Shaping a nanobody to a charged and hydrophobic site on a YlxR domain

A surface that mixes charged and nonpolar groups sets a binder a double problem. It must cover the hydrophobic side chains closely, yet give a partner to each polar group it takes out of water. The site considered here, on a YlxR domain-containing protein from Desulfobulbales, was such a surface, with acidic and basic residues surrounding a nonpolar patch. All structures and outcomes below came from a structural model, and although plausible, none was verified by experiment.

Target sequence: MEPIRTCVACGRKGEKSALQRFVWGEDSPIRDTDGCAPGRGAYCCRDERCLERFAGQRKKWKRVFRL

Starting nanobody: EVQLQASGGGLVQAGGSLRLSCAASGRIGRILTTAWFRQAPGKEREFVTAINWSDGSTSYTDSVKGRFTISRDNAKNTVYLEMNSLKPEDTAVYYCATFILEPALVPGQPELNNYWGQGTQVTVSS

In silico complex, binder last:
């Protein structure tokens, strides 16, 4: 069974593969296209509204990525 | 593919001003946010300022508040950083980074990508 993750923008739960995964780069999120990048992942619905909110939540990224 | 060009750096006396530009070109989708970062010699890269393209809201690191202003020109896909009252501690390579929502390649599956420009050197002499 695939793990369940929560969208950081809207709070909806979904299977890991149904969400877009990001990891922390040097000083900003980077997209993890393969799902295999090391480190804590943040997940977001594949939806314009969720992605826009995530991209605009700079002040929350430290908490999201546990930095 | 998207390319960012950061420009406008140079050498300036303390108290002076510079204006940096970050121009996006290529196959540009919808620009969501642009941020400026800087890296001084021997230091970690640090956040300076950001602007949200949808509502124009801005944020600034404390050390530049009141001195730096970020703005955007939607028609030119360009972000500007006006730097006033420059201090020697502002000396750094300045980088811009932009989150872009790419056009849906598969219906209902937009992609959010982060792009970085090459740096532009700002040197403030005392």
């Amino acid at each position: 069974m695939e793990p369940i993750r929560t969208c950081v923008a809207c709070g909806r739960k979904g299977e890991k593969s149904a969400l877009q995964r990001f990891v922390w780069g040097e000083d900003s999120p980077i997209r993890d296209t393969d799902g295999c990048a090391p480190g804590r992942g943040a997940y977001c619905c594949r939806d314009e509204r969720c992605l826009e909110r995530f991209a605009g939540q700079r002040k929350k990224w430290k908490r999201v990525f546990r930095l | 593919e998207v390319q960012l060009q950061a420009s406008g750096g140079g050498l300036v006396q303390a108290g002076g001003s510079l204006r940096l530009s970050c121009a996006a070109s290529g196959r540009i989708g919808r620009i969501l946010t642009t941020a400026w970062f800087r890296q001084a010699p021997g230091k970690e890269r640090e956040f300076v300022t950001a602007i949200n393209w949808s509502d124009g809201s801005t944020s600034y690191t404390d050390s530049v508040k009141g001195r730096f202003t970020i703005s955007r020109d939607n028609a030119k896909n360009t972000v500007y950083l006006e730097m006033n009252s420059l201090k020697p501690e502002d000396t750094a390579v300045y980088y811009c980074a932009t989150f872009i929502l790419e056009p849906a390649l598969v219906p209902g599956q937009p992609e959010l990508n982060n792009y970085w420009g090459q740096g532009t050197q700002v040197t403030v002499s005392s």

Residues are numbered sequentially along each chain, without an antibody numbering scheme. In the starting complex, the nanobody's CDR3 loop covered the target's Phe22, Pro29, Leu51, Ala55 and Trp61, while CDR1 met a helix bearing Glu48 and Glu52. The framework also took part, with Arg45 forming salt bridges to the target's Glu26 and Asp27. Every mutation was made in the nanobody and compared with the reference, meaning the best design up to that point.

Phe99Tyr, in CDR3, left predicted binding essentially unchanged. Phenylalanine had rested against the target's Pro29, Ala55 and Trp61. Tyrosine kept the packing on Ala55 and Trp61 and formed a hydrogen bond to the backbone of Pro29. However, the nanobody's Asn114 lost its hydrogen bonds to that backbone and to Ser28, and its Leu112 lost contact with the target's Phe54. The gain and losses apparently cancelled, and Phe99 was retained.

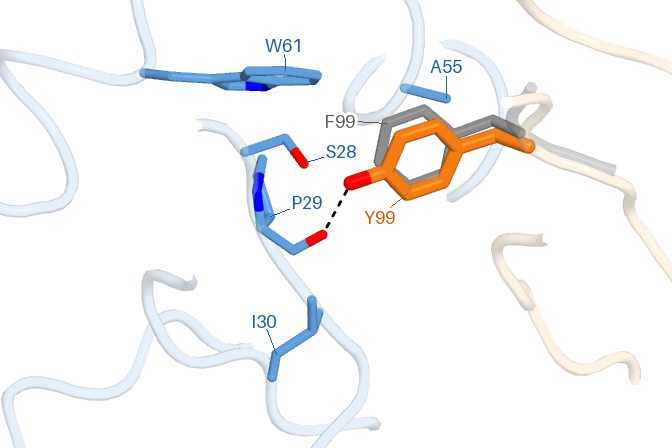
Phe99Tyr near the target's Pro29, Ala55 and Trp61, with the old side chain in gray, the new one in orange and target residues in blue. These views use one predicted model apiece and draw its polar contacts as dashes; the text follows the consensus of the predictions, so the two can differ.

Glu111Arg, also in CDR3, weakened predicted binding. The glutamate had lain against the target's Arg31 and formed a salt bridge with it, and the mutant could not be placed with confidence. Reversing the charge probably turned attraction into repulsion.

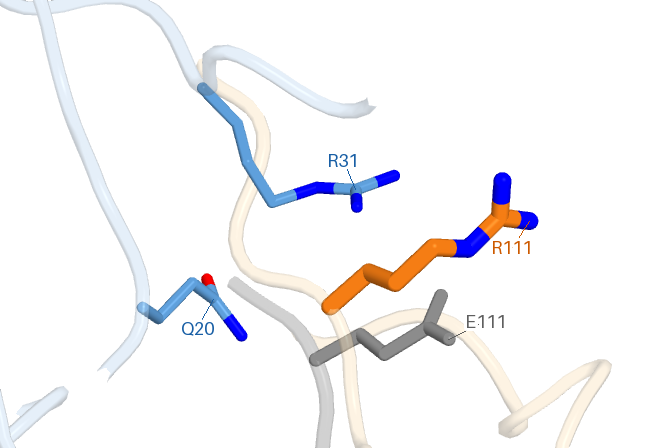
Glu111Arg with the target's Gln20 and Arg31.

With Glu111Tyr, predicted binding was also weaker, and the pose was again uncertain. Tyrosine is neutral and can stack against arginine, but it cannot form a salt bridge. The results together suggested that Arg31 needed an acidic partner, so Glu111 stayed.

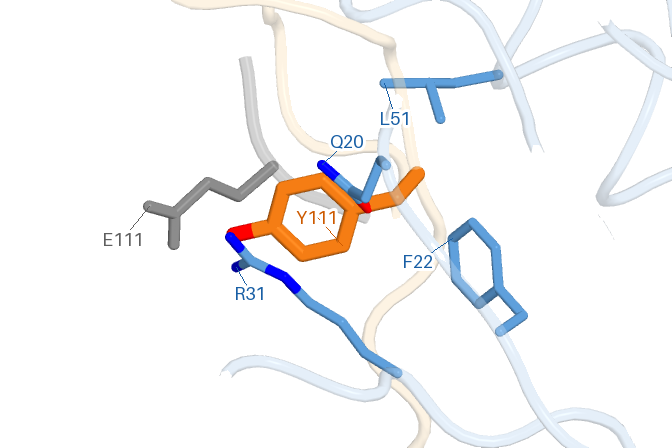
Glu111Tyr laid onto the reference pose, near the target's Gln20, Phe22, Arg31 and Leu51.

Asn113Asp, further along CDR3, made no appreciable difference to predicted binding. Asparagine had only grazed the target's Arg31, whereas aspartate packed against it without forming a salt bridge. Another acid may have added little because Glu111 already served this arginine. The mutation was not adopted.

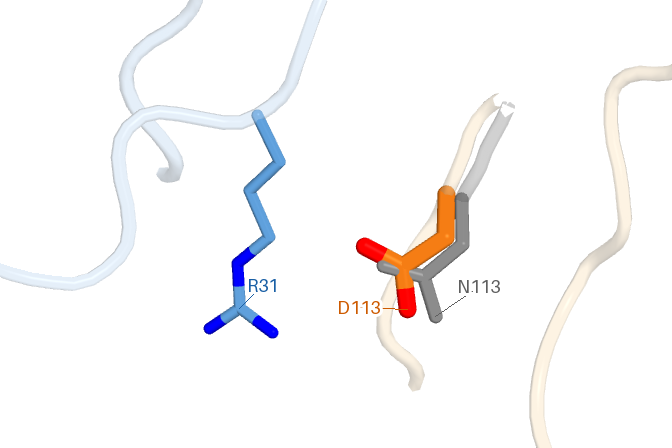
Asn113Asp beside the target's Arg31.

Leu112Ile made predicted binding much weaker. This CDR3 leucine had packed among the target's Phe22, Leu51, Phe54 and Ala55, with its backbone hydrogen-bonded to Gln20. The mutant had no reliable pose. Isoleucine is just as large and about as hydrophobic, but it branches nearer the backbone, so the patch appeared to demand a particular shape. Leucine was kept.

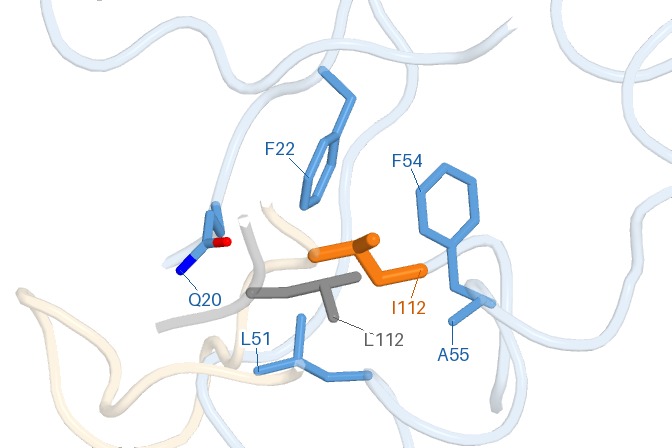
Leu112Ile laid onto the reference pose, among the target's Gln20, Phe22, Leu51, Phe54 and Ala55.

In CDR1, Arg30Gln gave weaker predicted binding. The arginine had formed salt bridges with the target's Glu48 and Glu52, and without it the model did not settle on a pose. Glutamine can donate hydrogen bonds, but it is shorter and uncharged, which probably made it a poor partner for these acids.

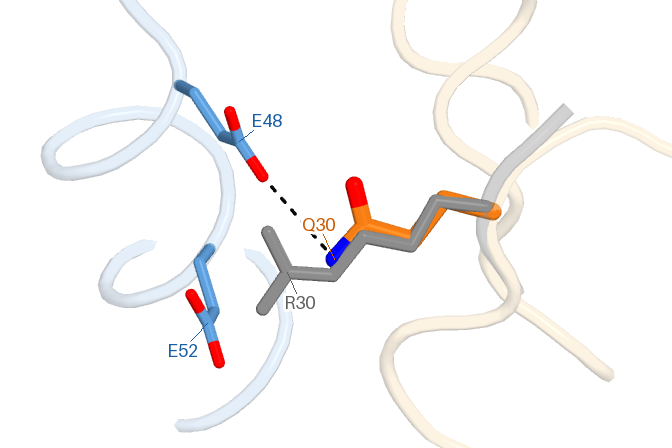
Arg30Gln facing the target's Glu48 and Glu52.

Thr33Ala, in the same loop, likewise weakened predicted binding. Threonine had made only glancing contact with the target's Ala55 and Gly56, yet the mutant's placement was uncertain. Such slight contacts did not explain the loss, and threonine may have helped to shape CDR1. The reference was unchanged.

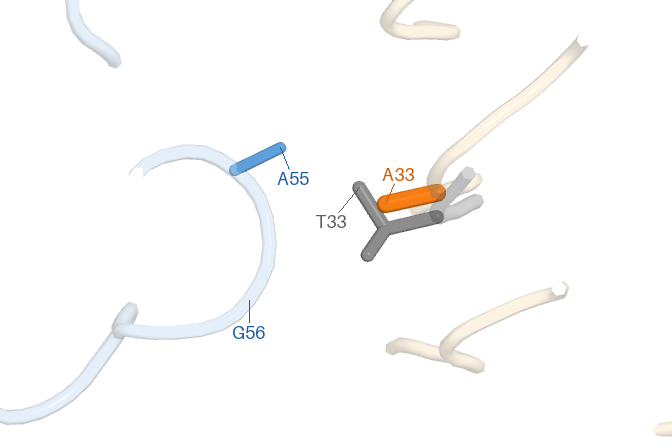
Thr33Ala near the target's Ala55 and Gly56.

Predicted binding became much weaker with Asn113Val. The light contact with the target's Arg31 gave way to a complex with no dependable pose. Since aspartate had been tolerated, this position may have needed a small polar side chain, or a backbone conformation that the branched valine adopts poorly.

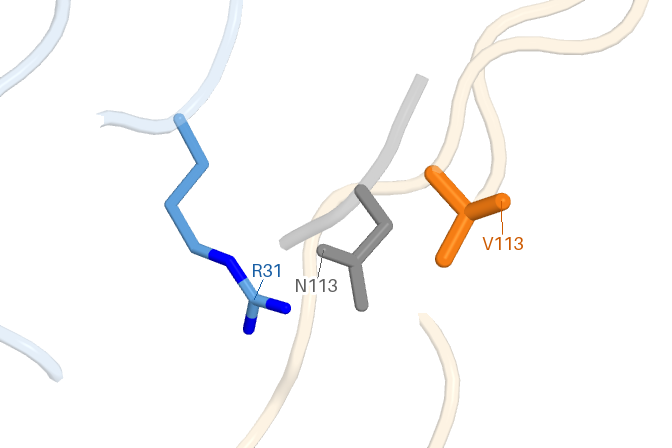
Asn113Val beside the target's Arg31.

Arg30Ile produced weaker predicted binding. A hydrocarbon side chain could not replace the salt bridges to the target's Glu48 and Glu52, and no convincing pose emerged. Polar and nonpolar replacements had now both fared worse, pointing to arginine's charge and reach as the useful properties. Arg30 remained.

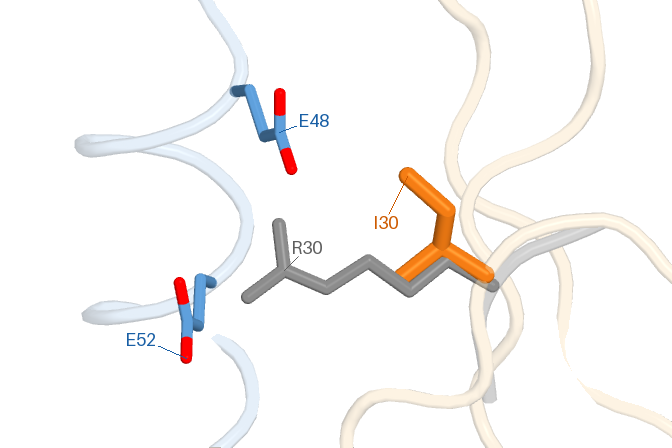
Arg30Ile facing the target's Glu48 and Glu52.

For Asn113Pro, predicted binding was far weaker, and the nanobody could not be positioned reliably. Proline offers no polar side chain to the target's Arg31, lacks a backbone NH and restricts the chain. Like valine, it may have disturbed the loop between Leu112 and Asn114, both of which engaged the target. Asparagine was retained.

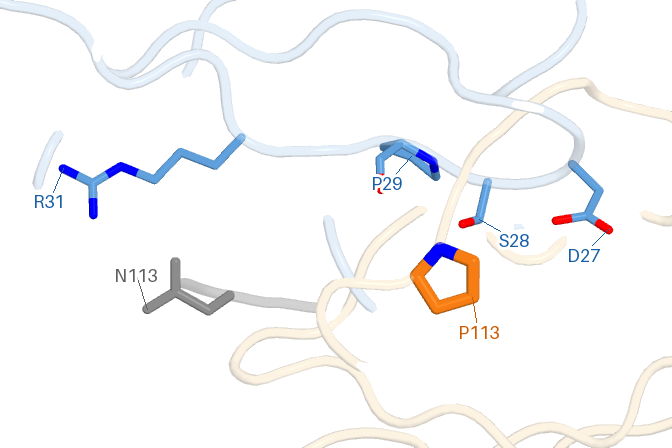
Asn113Pro laid onto the reference pose, near the target's Asp27, Ser28, Pro29 and Arg31.

Gly108Lys, in CDR3, greatly weakened predicted binding. Glycine had only brushed the target's Arg46, and the mutant's pose was unresolved, so the contacts gave no clear cause. Lysine may have denied the loop a bend available to glycine, or brought positive charge too near that arginine. Glycine stayed.

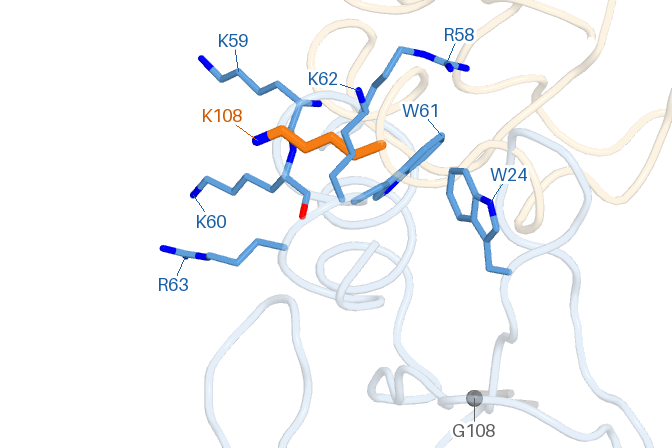
Gly108Lys laid onto the reference pose, with the target's Trp24 and the stretch from Arg58 to Arg63.

Pro110Tyr, in CDR3, made predicted binding much stronger. Proline had packed against the target's Arg46, Asp47, Glu48 and Leu51. Tyrosine kept the packing on Asp47 and Glu48, while its backbone formed hydrogen bonds to Gln20 and to the backbone of Arg46. Replacing proline frees an NH group and relaxes the chain, which probably allowed the loop to pair with these polar groups. This mutant became the reference.

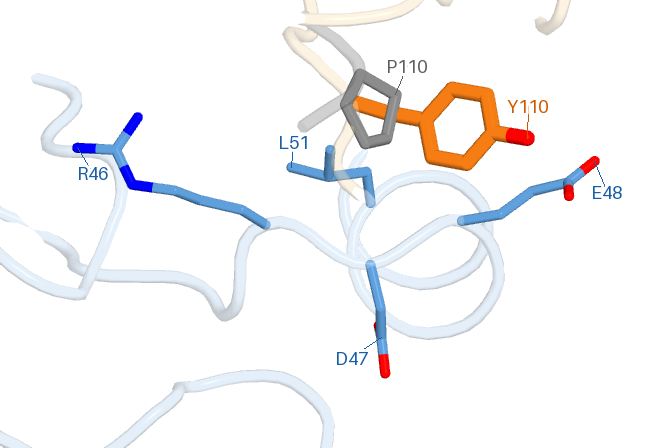
Pro110Tyr with the target's Arg46, Asp47, Glu48 and Leu51.

In CDR2, Asn52Arg weakened predicted binding relative to the new reference. Old and new side chains alike made only marginal contact with the target's Gly56, so the longer arginine gained nothing. Elsewhere, the nanobody's Tyr110 lost its packing on the target's Asp47.

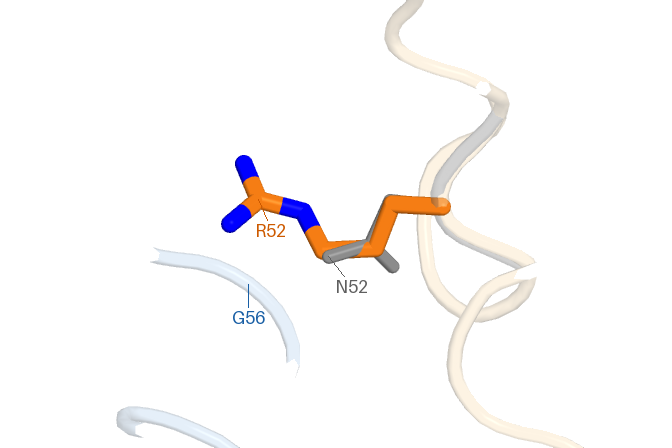
Asn52Arg near the target's Gly56.

Asn52Ser also gave weaker predicted binding. Serine made no lasting contact with the target, and Tyr110 again lost its hold on Asp47. Because a larger and a smaller residue had the same effect, asparagine may have helped indirectly to seat the nanobody, although the contacts did not show how. Asn52 was kept.

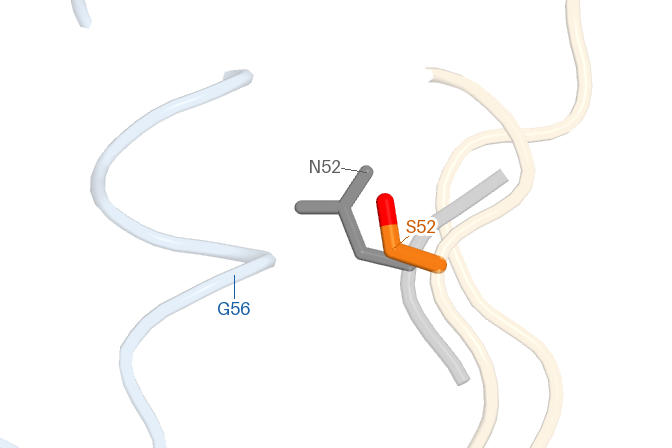
Asn52Ser near the target's Gly56.

Leu32Asp, in CDR1, left predicted binding much weaker. Leucine had packed on the target's Glu52 and Ala55. Aspartate found no stable contact, and the nanobody adopted a different pose. A carboxylate in place of a nonpolar group was probably repelled by Glu52 and costly to remove from water. The mutant was set aside.

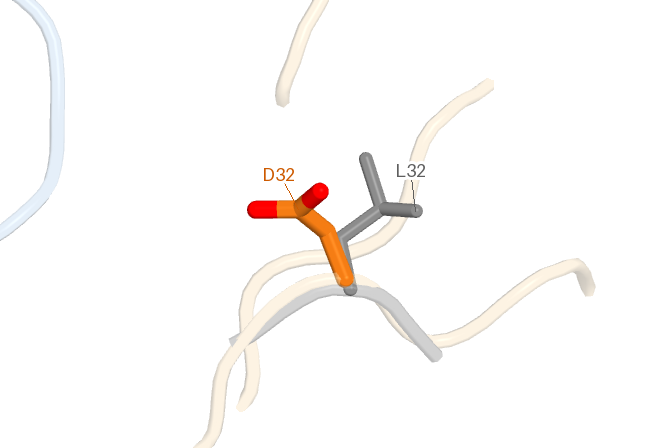
Leu32Asp with the reference nanobody laid onto the new pose, where no target residue is close enough to be drawn.

Predicted binding was weaker with Tyr110Arg. Arginine preserved the backbone hydrogen bond with the target's Arg46 and the packing on Asp47 and Glu48, but the hydrogen bond to Gln20 disappeared. It formed no salt bridge with the neighboring acids. A free backbone NH was therefore apparently only part of tyrosine's advantage, and the ring may have helped to position the loop. Tyr110 remained.

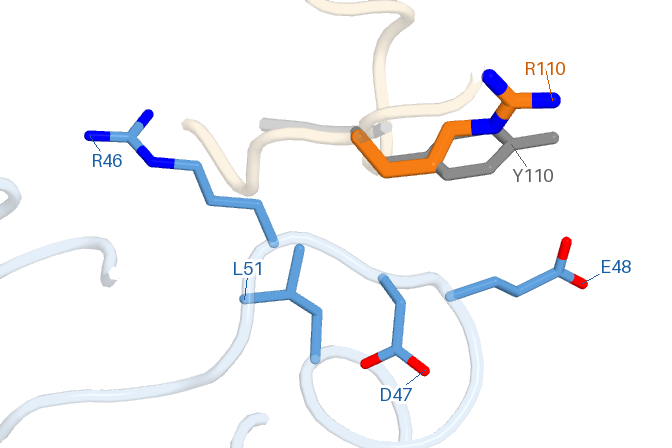
Tyr110Arg with the target's Arg46, Asp47, Glu48 and Leu51.

Leu32Val strengthened predicted binding. Valine still packed on the target's Glu52 but no longer reached Ala55. The nanobody's Arg30 gained packing on Glu48, while its Asn114 lost the hydrogen bond to the backbone of Pro29. A smaller side chain that was still nonpolar, unlike aspartate, may have let CDR1 settle more comfortably against the acidic helix. This mutant, which also carried Tyr110, became the reference.

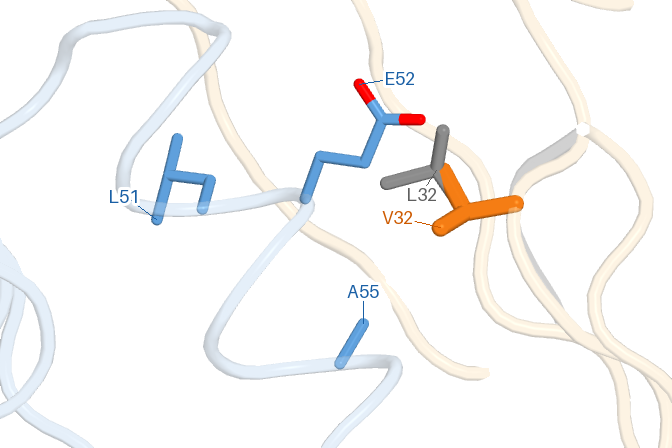
Leu32Val against the target's Leu51, Glu52 and Ala55.

Thr33Ile gave weaker predicted binding. Isoleucine packed on the target's Ala55 and Gly56, which threonine had scarcely reached, so added contact did not guarantee a benefit. Both alanine and isoleucine lack threonine's hydroxyl, suggesting that this group or threonine's intermediate size mattered. Thr33 was retained.

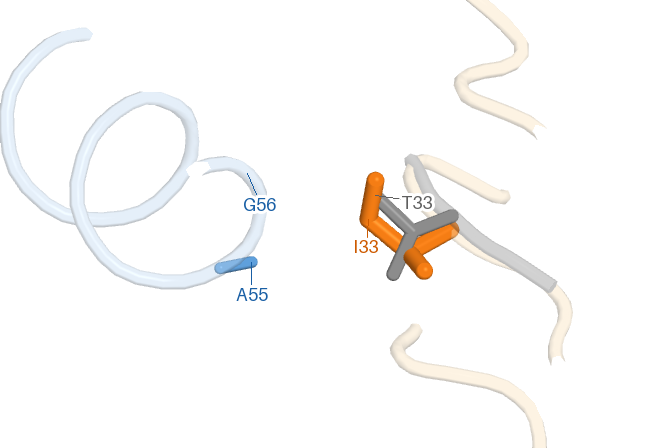
Thr33Ile against the target's Ala55 and Gly56.

With Leu112Glu, predicted binding was far weaker. In this reference, leucine packed on the target's Phe22, Leu51 and Ala55 and kept its backbone hydrogen bond to Gln20. The mutant yielded no trustworthy pose, probably because a charge was ill suited to this nonpolar patch. Taken with the isoleucine result, this suggested a need for both hydrophobicity and leucine's shape, and Leu112 stayed.

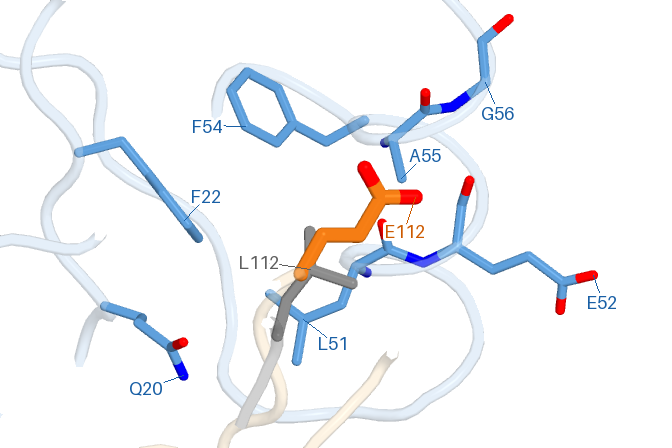
Leu112Glu laid onto the reference pose, near the target's Gln20, Phe22, Leu51, Phe54 and Ala55.

The best design overall carried Pro110Tyr and Leu32Val. Its predicted binding was much stronger than that of the starting nanobody, although confidence in the modelled interface was only moderate.

Final nanobody: EVQLQASGGGLVQAGGSLRLSCAASGRIGRIVTTAWFRQAPGKEREFVTAINWSDGSTSYTDSVKGRFTISRDNAKNTVYLEMNSLKPEDTAVYYCATFILEPALVPGQYELNNYWGQGTQVTVSS

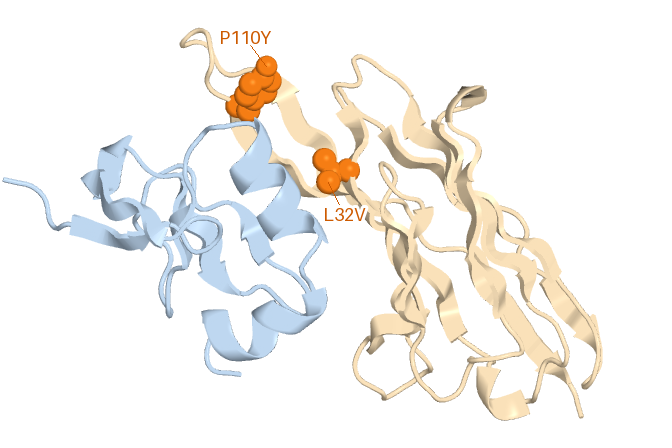
The final complex, with the target in pale blue, the nanobody in pale orange and the side chains that differ from the start as orange spheres.

For this target, the predictions favored a closely fitted hydrophobic center flanked by matched charges. Leu112 suited the patch around the target's Phe22, Leu51 and Ala55, and an aromatic ring at nanobody position 99 covered Ala55 and Trp61. Arg30 supplied positive charge to the target's Glu48 and Glu52, and Glu111 supplied negative charge to its Arg31. Tyrosine was preferred at position 110, where the backbone could bond to the target's Gln20 and Arg46, and a compact nonpolar residue was preferred at position 32. The nanobody's Leu101 and framework Arg45 kept their contacts in the final design but were never varied.

The predictions also favored keeping Thr33, Asn52, Gly108 and a small polar residue at position 113, which in the final design hydrogen-bonded to the target's Arg31. Slight contact with the target did not make these positions safe to change. The changes to avoid were removing the charges at positions 30 and 111, placing an acid at 32 or 112, moving the branch point of Leu112, and putting valine or proline at 113.